A binder for this site must cover exposed hydrophobic side chains while satisfying the charges and backbone groups among them. The site, formed by a strand and neighboring helices and loops, belongs to the bacterial NADH dehydrogenase (ubiquinone) 24 kDa subunit, and the binder is a nanobody. All structures and effects on binding described here come from computational prediction rather than measurement.

Target sequence: MVLKVCVGSACHIKGSEQVIQILQKCIKESDMEDRITLKASFCLGNCTEAVSVTVDDGEEVFSLSPQNTAEFFKNIMKKVI

Starting nanobody: QVQLQESGGGLVQAGSSLRLACAATGSIFHIDVMGWYRQAPGKQRGMVAIIADDGRTEYADSVKGRFTISRDNAKNTVYLQMNSLKPEDTATYYCHAYIQILPSGKEPPEAYWGQGTQVTVSS

Co-folded model of the target and the binder:
């Protein structure tokens, strides 16, 4: 699984570093370091109000903030094991 | 330890060109994104240009058509060619990168900043 976190566009870079750090913590705590790859990227297809994130280059673009990133990770773990 | 070192700043007249370089040194596995941000006194730091590992680029509207970003992956170096410089381009220019120190799956990319290089454009 590849998670790409948007670090481009000044209008949408709101907490990209914090989102990456929280995802890193989640991956580490779940022992998924060998199964989930985290990357910084940009131009993920759609603009969102928060930090844009895609899963495996899918069409759905998630909007993550420091406040909702852990919930997002729990939902991803339910769907992709 | 990873370090980003900028060079190429200076004082120039409006209409002139400058070329900035930023070298990443240290324990580097992969660089996902490199680029340039700038900050003028009293303003927030803003993106100027970024380049991904696959060559895709993004520019701020204010520099589009005048600035060109490029990277040399063999040297872990990013360049900013700045043409048709304006007094409004006067700022401290910071190199920025998301760098993986260890192979994928062992650590995420982390953000790194250079110390900044001054670009001053006089009228």
């Amino acid at each position: 699984m590849v998670l790409k976190v948007c670090v481009g566009s000044a209008c949408h870079i709101k907490g990209s570093e914090q989102v990456i750090q929280i995802l890193q913590k989640c991956i580490k705590e779940s022992d998924m370091e060998d199964r989930i790859t985290l990357k910084a990227s940009f131009c993920l297809g759609n603009c969102t109000e928060a930090v844009s994130v895609t899963v495996d280059d899918g069409e759905e673009v998630f909007s993550l903030s420091p406040q909702n990133t852990a919930e997002f990770f729990k939902n991803i773990m339910k769907k992709v094991i | 330890q990873v370090q980003l070192q900028e060079s190429g700043g200076g004082l120039v007249q409006a209409g002139s060109s400058l070329r900035l370089a930023c070298a990443a040194t240290g324990s580097i596995f992969h660089i996902d994104v490199m680029g340039w941000y700038r900050q003028a006194p009293g303003k927030q730091r803003g993106m100027v240009a970024i380049i991904a590992d696959d060559g895709r680029t993004e520019y701020a509207d204010s520099v589009k058509g005048r600035f060109t970003i490029s990277r040399d992956n063999a040297k872990n170096t990013v360049y900013l060619q700045m043409n048709s410089l304006k007094p409004e381009d006067t700022a401290t220019y910071y190199c920025h990168a998301y760098i993986q120190i260890l192979p994928s799956g062992k650590e995420p990319p982390e953000a790194y900043w250079g110390q900044g290089t001054q670009v001053t454009v006089s009228s």

Numbering is sequential along each chain, without an antibody scheme. Each variant mutates the parent sequence, meaning the best nanobody so far.

## Variant 1: E58M and Y98F

In CDR2, E58 contacts target G8 and F42 and hydrogen-bonds to the S9 backbone. In CDR3, Y98 lies against target V7, E17, I20 and A40. The variant ranks worse than the parent sequence. The nanobody shifts, placing M58 against target R35, V80 and I81, and F98 against target K74 and M77. The lost polar groups may help specify the original orientation.

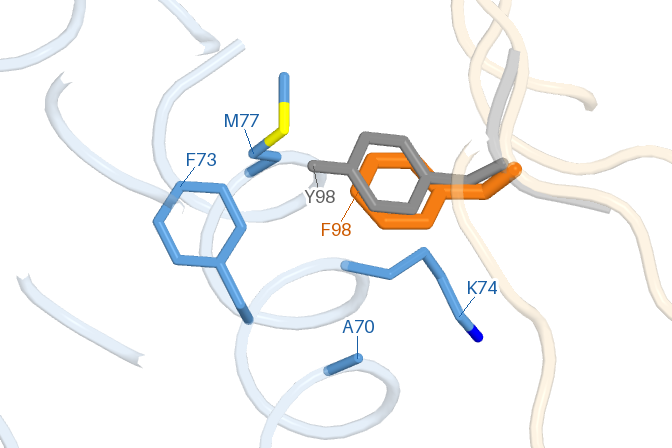
Y98F near target A70, F73, K74 and M77, with the old binder overlaid on the new pose (old side chain gray, new orange, target blue). These views use one predicted model apiece and draw its polar contacts as dashes; the text counts only contacts that most of the models share.

## Variant 2: D32Y and P108Y

D32 in CDR1 forms a salt bridge with target K39 and a hydrogen bond to the A40 backbone, while P108 in CDR3 touches target Q24 and L38. Predicted affinity decreases. No reliable pose emerges, though the lost charge may contribute.

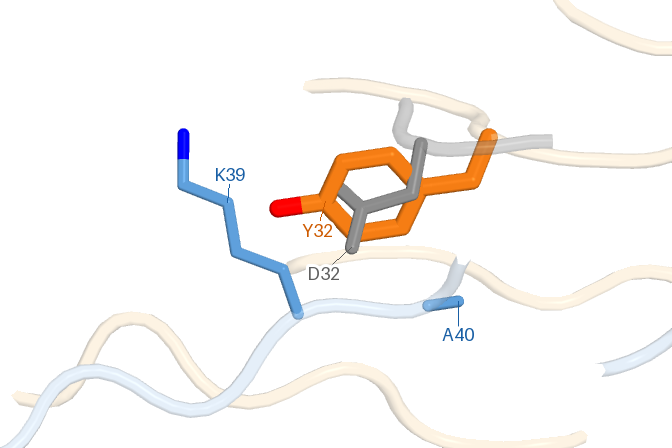
D32Y beside target K39 and A40.

## Variant 3: A52L and S104E

A52 in CDR2 rests on target F42, and S104 in CDR3 grazes target T37. The variant scores far below the parent sequence. Its placement is uncertain, but leucine may crowd the aromatic ring.

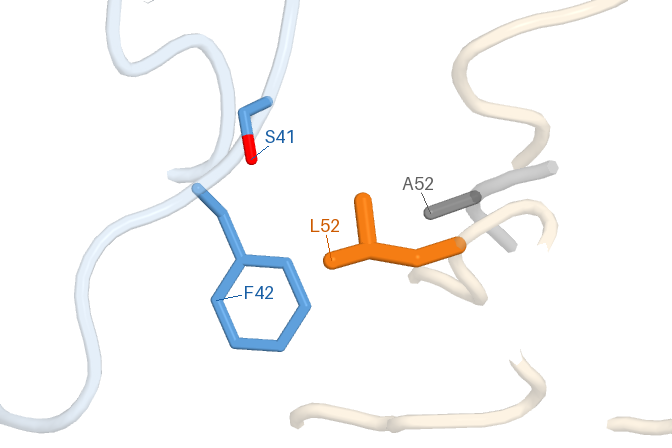
A52L with target S41 and F42.

## Variant 4: A52M and P109N

A52, against target F42, now changes alongside CDR3's P109, which contacts target L38 and K39. The pair is predicted to be very damaging. The complex is poorly defined; added bulk and a loosened loop are both possible causes.

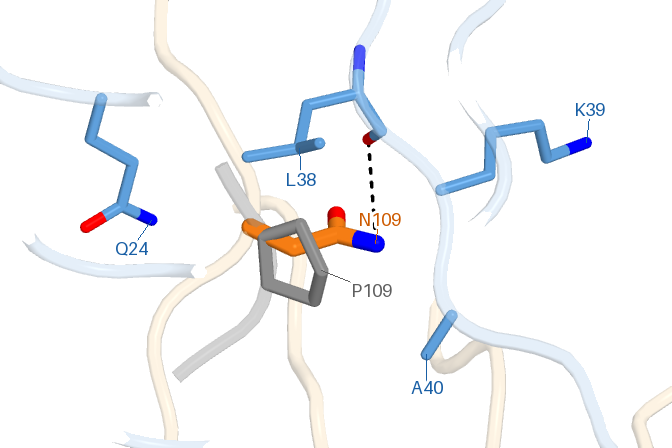
P109N near target Q24, L38, K39 and A40.

## Variant 5: D53T and Y98S

D53 in CDR2 pairs with target K39, and binder Y98 covers the patch around target V7 and I20. Predicted affinity decreases sharply. No convincing pose remains, plausibly because a charge and a broad packing surface disappear together.

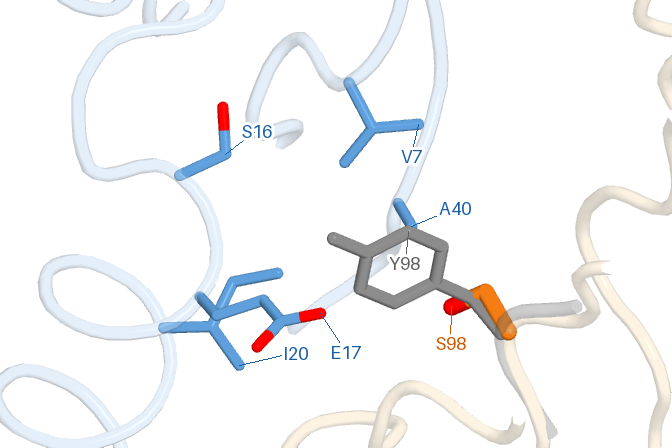
Y98S, overlaid on the earlier pose, with target V7, S16, E17, I20 and A40.

## Variant 6: A52I and D53F

These CDR2 neighbors respectively touch target F42 and form a salt bridge with target K39. The variant ranks far worse. Its contacts cannot be assigned, but bulky hydrophobic groups probably fit poorly here.

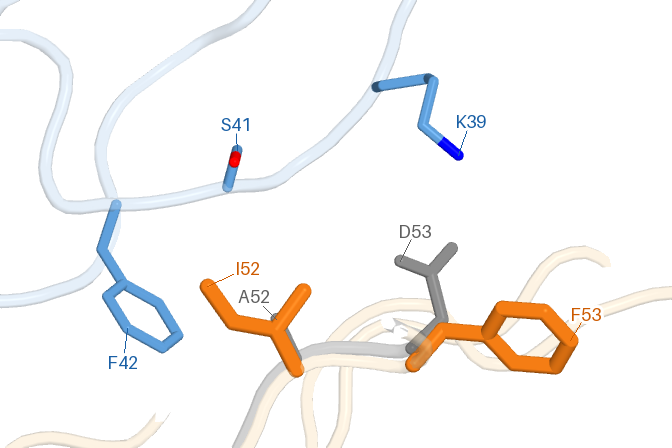
A52I and D53F, overlaid on the earlier pose, with target K39, S41 and F42.

## Variant 7: I50V and E58Q

Both CDR2 residues contact target F42, and E58 also reaches target G8 and S9. The mutations are predicted to be tolerated, with essentially no change in rank, and are not retained. Both new residues still touch target F42, while Q58 exchanges target G8 and S9 for C43. Elsewhere, binder D32 and V33 gain packing, A111 leaves target E17, and binder R56 approaches the like-charged target K4. Gains and losses may cancel.

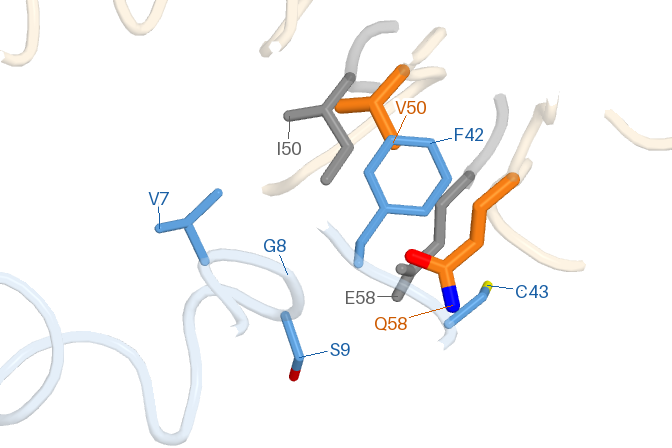
E58Q and I50V with target V7, G8, S9, F42 and C43.

## Variant 8: D53L and G105A

Binder D53 pairs with target K39, whereas G105 in CDR3 only brushes target E33, D34 and I36. The changes are predicted to weaken binding. No dependable geometry results, although leucine's inability to form the salt bridge suggests a cause.

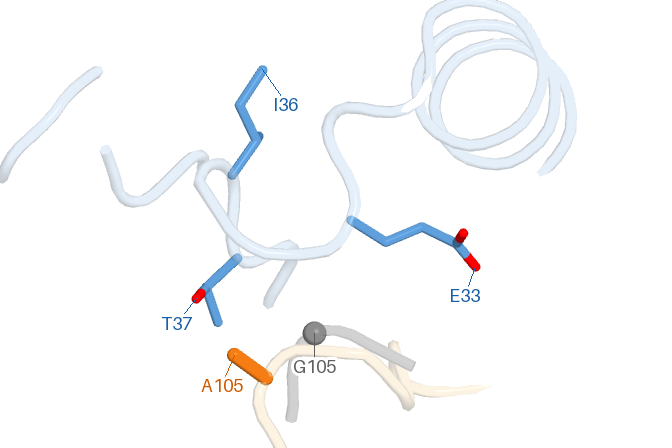
G105A near target E33, I36 and T37.

## Variant 9: V33Y and R56N

V33 in CDR1 sits among target V7, A40 and F42. R56 in CDR2 lies against target F42, hydrogen-bonding to its backbone and to target S41. The variant scores far below the parent sequence. Its pose is unresolved; tyrosine may be too large, and asparagine too short.

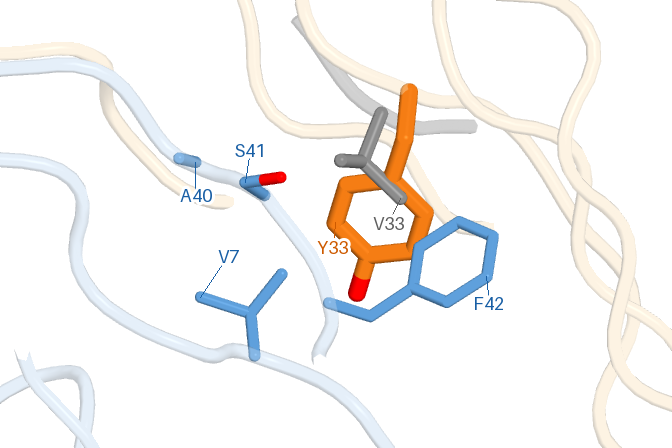
V33Y among target V7, A40, S41 and F42.

## Variant 10: V33Y and T57S

The same valine mutation now accompanies a change at CDR2's T57, which scarcely meets target F42. Predicted affinity again falls steeply, and the pose is uncertain. Because T57S is conservative and peripheral, suspicion falls on the tyrosine, although it is not tested alone.

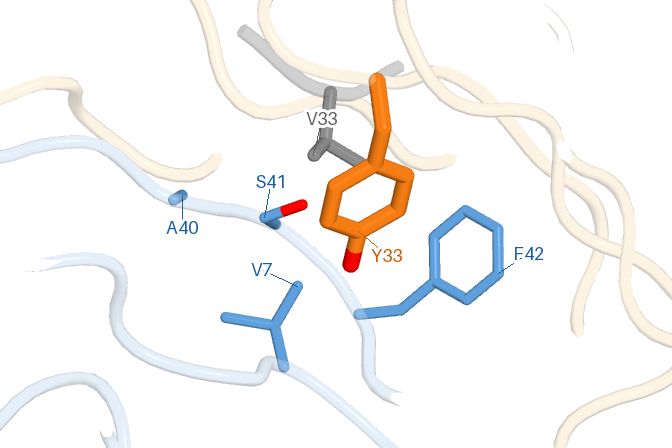
V33Y with target V7, A40, S41 and F42.

## Variant 11: Y98V and G105R

Binder Y98 spans target V7, E17, I20 and A40, while G105 skirts the target's acidic loop. This variant ranks worse. No trustworthy pose is found, but valine probably cannot cover what the ring does.

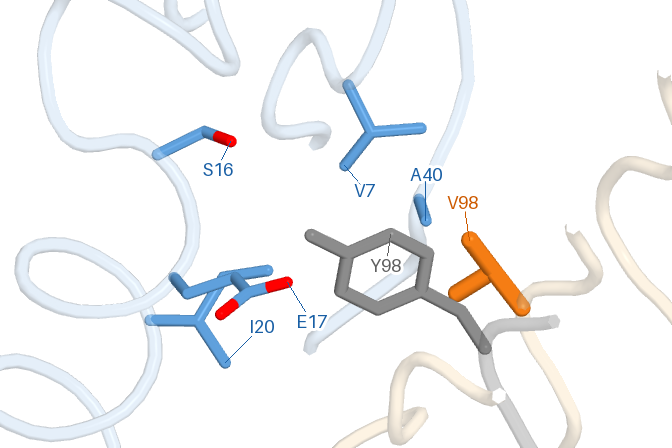
Y98V with target V7, S16, E17, I20 and A40.

## Variant 12: S104D and P109G

In CDR3, S104 lightly touches target T37, and P109 rests on target L38 and K39. The mutations are predicted to weaken binding greatly. The arrangement is unclear, though glycine may cost both packing and loop rigidity.

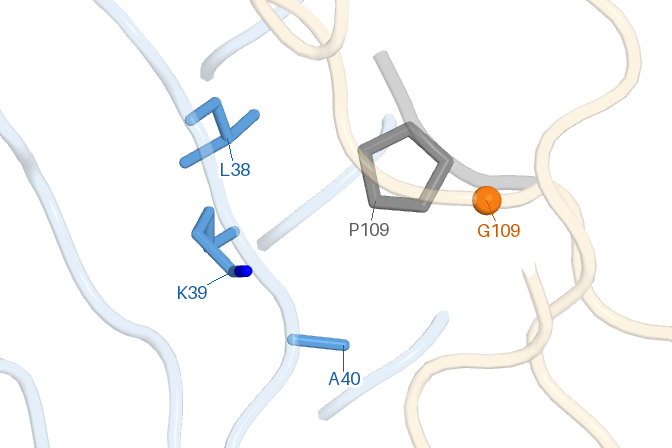
P109G beside target L38, K39 and A40.

## Variant 13: Y98V and A111T

Both CDR3 residues contact target E17, with Y98 also covering the adjacent hydrophobic patch. The variant scores below the parent sequence. It cannot be placed reliably, and loss of the ring is again a plausible cause.

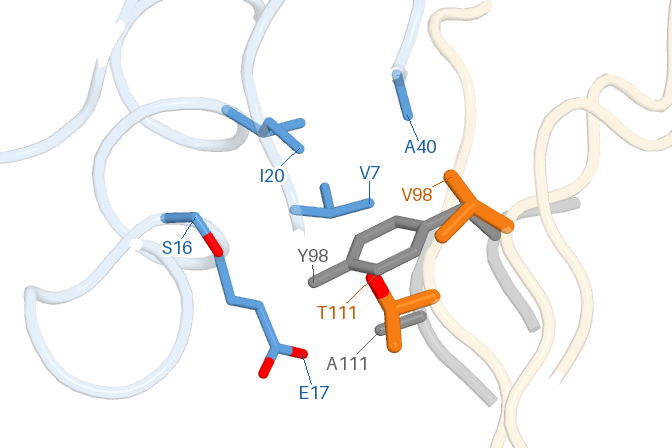
Y98V and A111T with target V7, S16, E17, I20 and A40.

## Variant 14: V33F and P108L

Binder V33 touches target V7, A40 and F42, and binder P108 meets target Q24 and L38. The combination is predicted to be severely damaging. No clear pose emerges, consistent with too little room for an aromatic ring at position 33.

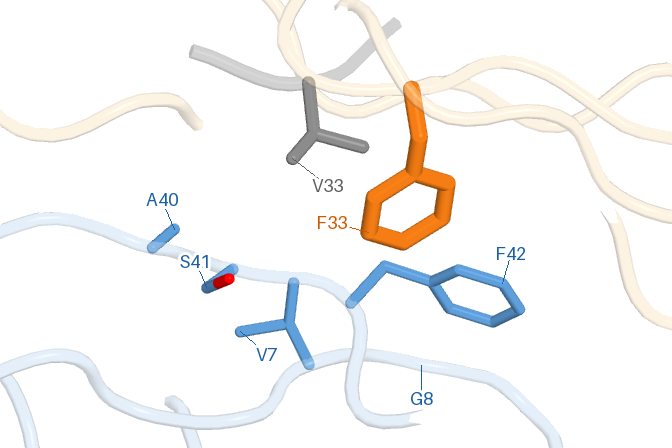
V33F among target V7, G8, A40, S41 and F42.

## Variant 15: E107R and P108V

E107 in CDR3 has no stable target contact, while its neighbor P108 touches target Q24 and L38. Predicted affinity increases, and this becomes the parent sequence.

R107 lies against target T37 and forms a backbone-to-backbone hydrogen bond with target L38. V108 preserves the proline's contacts, although binder K106 loses its salt bridge with target D34. Removing proline may let the loop align with the target strand, and the charge reversal may suit the acidic residues nearby. The mutations' contributions cannot be separated.

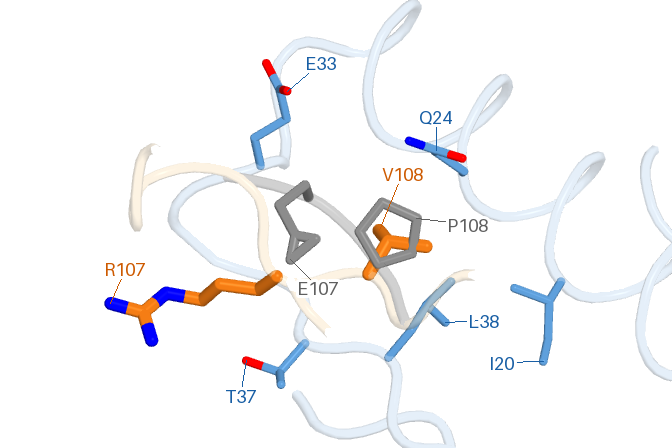
P108V and E107R with target I20, Q24, E33, T37 and L38.

## Variant 16: V33I and I50V

Both binder residues touch target F42, with V33 also meeting target V7 and A40. The variant ranks worse than the new parent sequence. These contacts persist and I33 adds target S41, but binder R56 loses its hydrogen bond to the target F42 backbone, and framework Y37 leaves target H12. Even modest reshaping may disturb neighboring interactions.

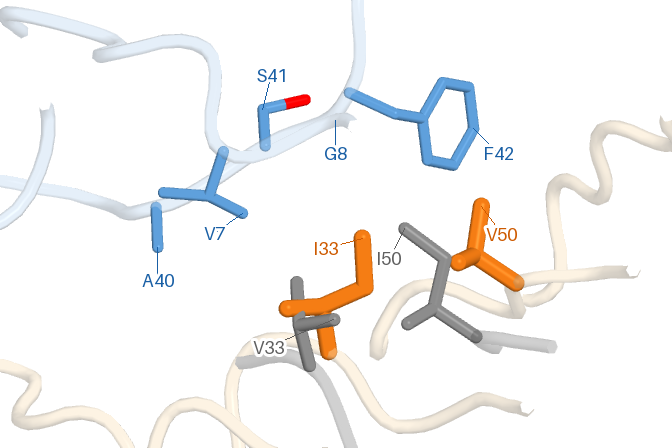
V33I and I50V with target V7, G8, A40, S41 and F42.

## Variant 17: D32Y and R56K

Binder D32 hydrogen-bonds to the backbone of target A40, and binder R56 to target S41 and the F42 backbone. Predicted affinity decreases greatly, with no credible pose. Tyrosine may not fit in place of aspartate, and lysine, despite keeping the charge, may not reproduce arginine's hydrogen bonds.

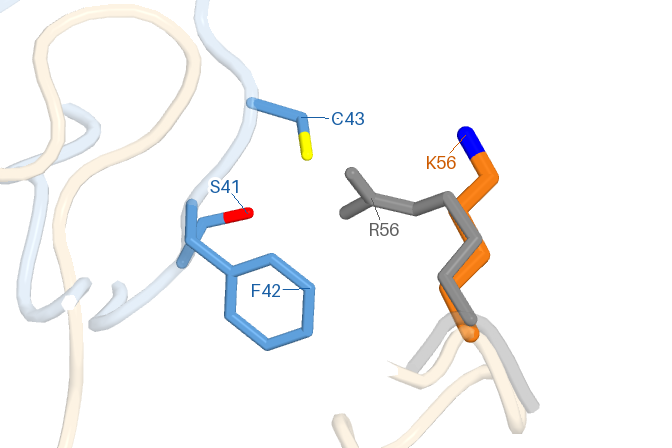
R56K, overlaid on the earlier pose, with target S41, F42 and C43.

## Variant 18: F29L and P109L

F29 in CDR1 makes no consistent target contact, while binder P109 now touches target L38, K39 and A40. The pair is predicted to be advantageous and joins the parent sequence.

L29 still lacks a steady contact. L109 meets target I20, L38 and K39, and its backbone hydrogen-bonds to target Q24. Binder Q100 gains a hydrogen bond to the target L38 backbone, and binder K106 pairs with target D31. Meanwhile, binder E58 trades target F42 for G8, and V108 leaves target L38. Leucine offers longer hydrophobic reach and the backbone NH that proline lacks, which may explain the gain, though F29L could also contribute.

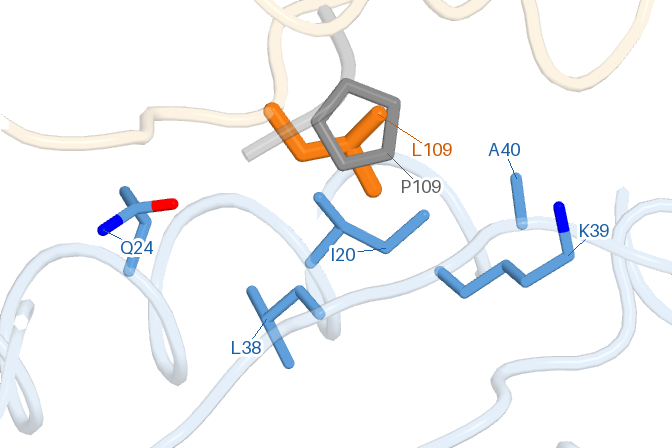
P109L with target I20, Q24, L38, K39 and A40.

## Variant 19: D32N and L109T

Binder D32 engages target K39 and A40, and L109 covers target I20, L38 and K39. The variant scores below the parent sequence. N32 keeps the hydrogen bond to target A40 but loses the salt bridge. T109 hydrogen-bonds to target Q24 and L38 but no longer reaches I20 or K39, while binder W113 gains a hydrogen bond to target E17. The added polar contacts apparently do not repay the lost charge pairing and hydrophobic burial.

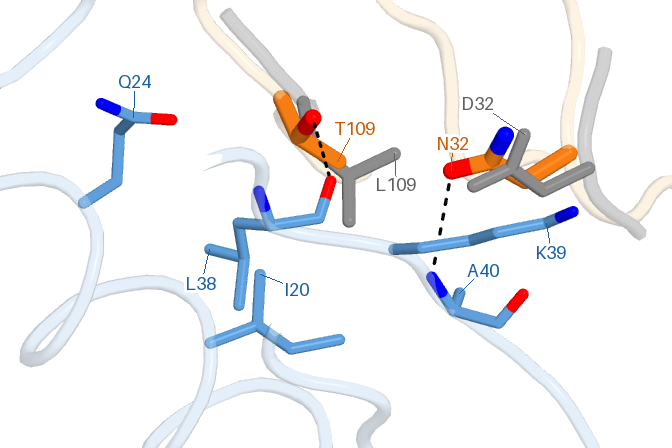
L109T and D32N with target I20, Q24, L38, K39 and A40.

## The resulting design

The best design is variant 18, carrying F29L, E107R, P108V and P109L. It ranks far better than the starting nanobody, and its interface is predicted with moderate confidence.

Final sequence: QVQLQESGGGLVQAGSSLRLACAATGSILHIDVMGWYRQAPGKQRGMVAIIADDGRTEYADSVKGRFTISRDNAKNTVYLQMNSLKPEDTATYYCHAYIQILPSGKRVLEAYWGQGTQVTVSS

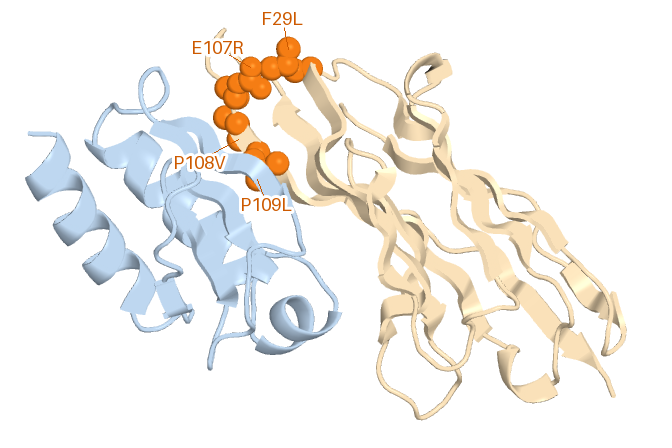
The final complex, with the target pale blue, the binder pale orange and side chains that differ from the start as orange spheres.

## What the target favors

Because the mutations come in pairs, preferences at single positions remain inferences. The predictions favor compact nonpolar binder residues around target F42, namely V33, I50 and A52, with Y98 covering the patch at target V7 and I20. Around this core, they favor acidic D32 and D53 facing target K39, and R56 hydrogen-bonding to target S41 and F42. In CDR3, they favor R107, V108 and L109, which combine packing with backbone hydrogen bonds.

The changes to avoid, on these predictions, are aromatic rings at binder position 33, larger residues at 52, small residues at 98, and loss of the aspartates or R56. Removing proline at 109 is not sufficient in itself: variants with glycine, asparagine or threonine there rank below their parent sequences, and the favored residue is a hydrophobic one long enough to reach target I20.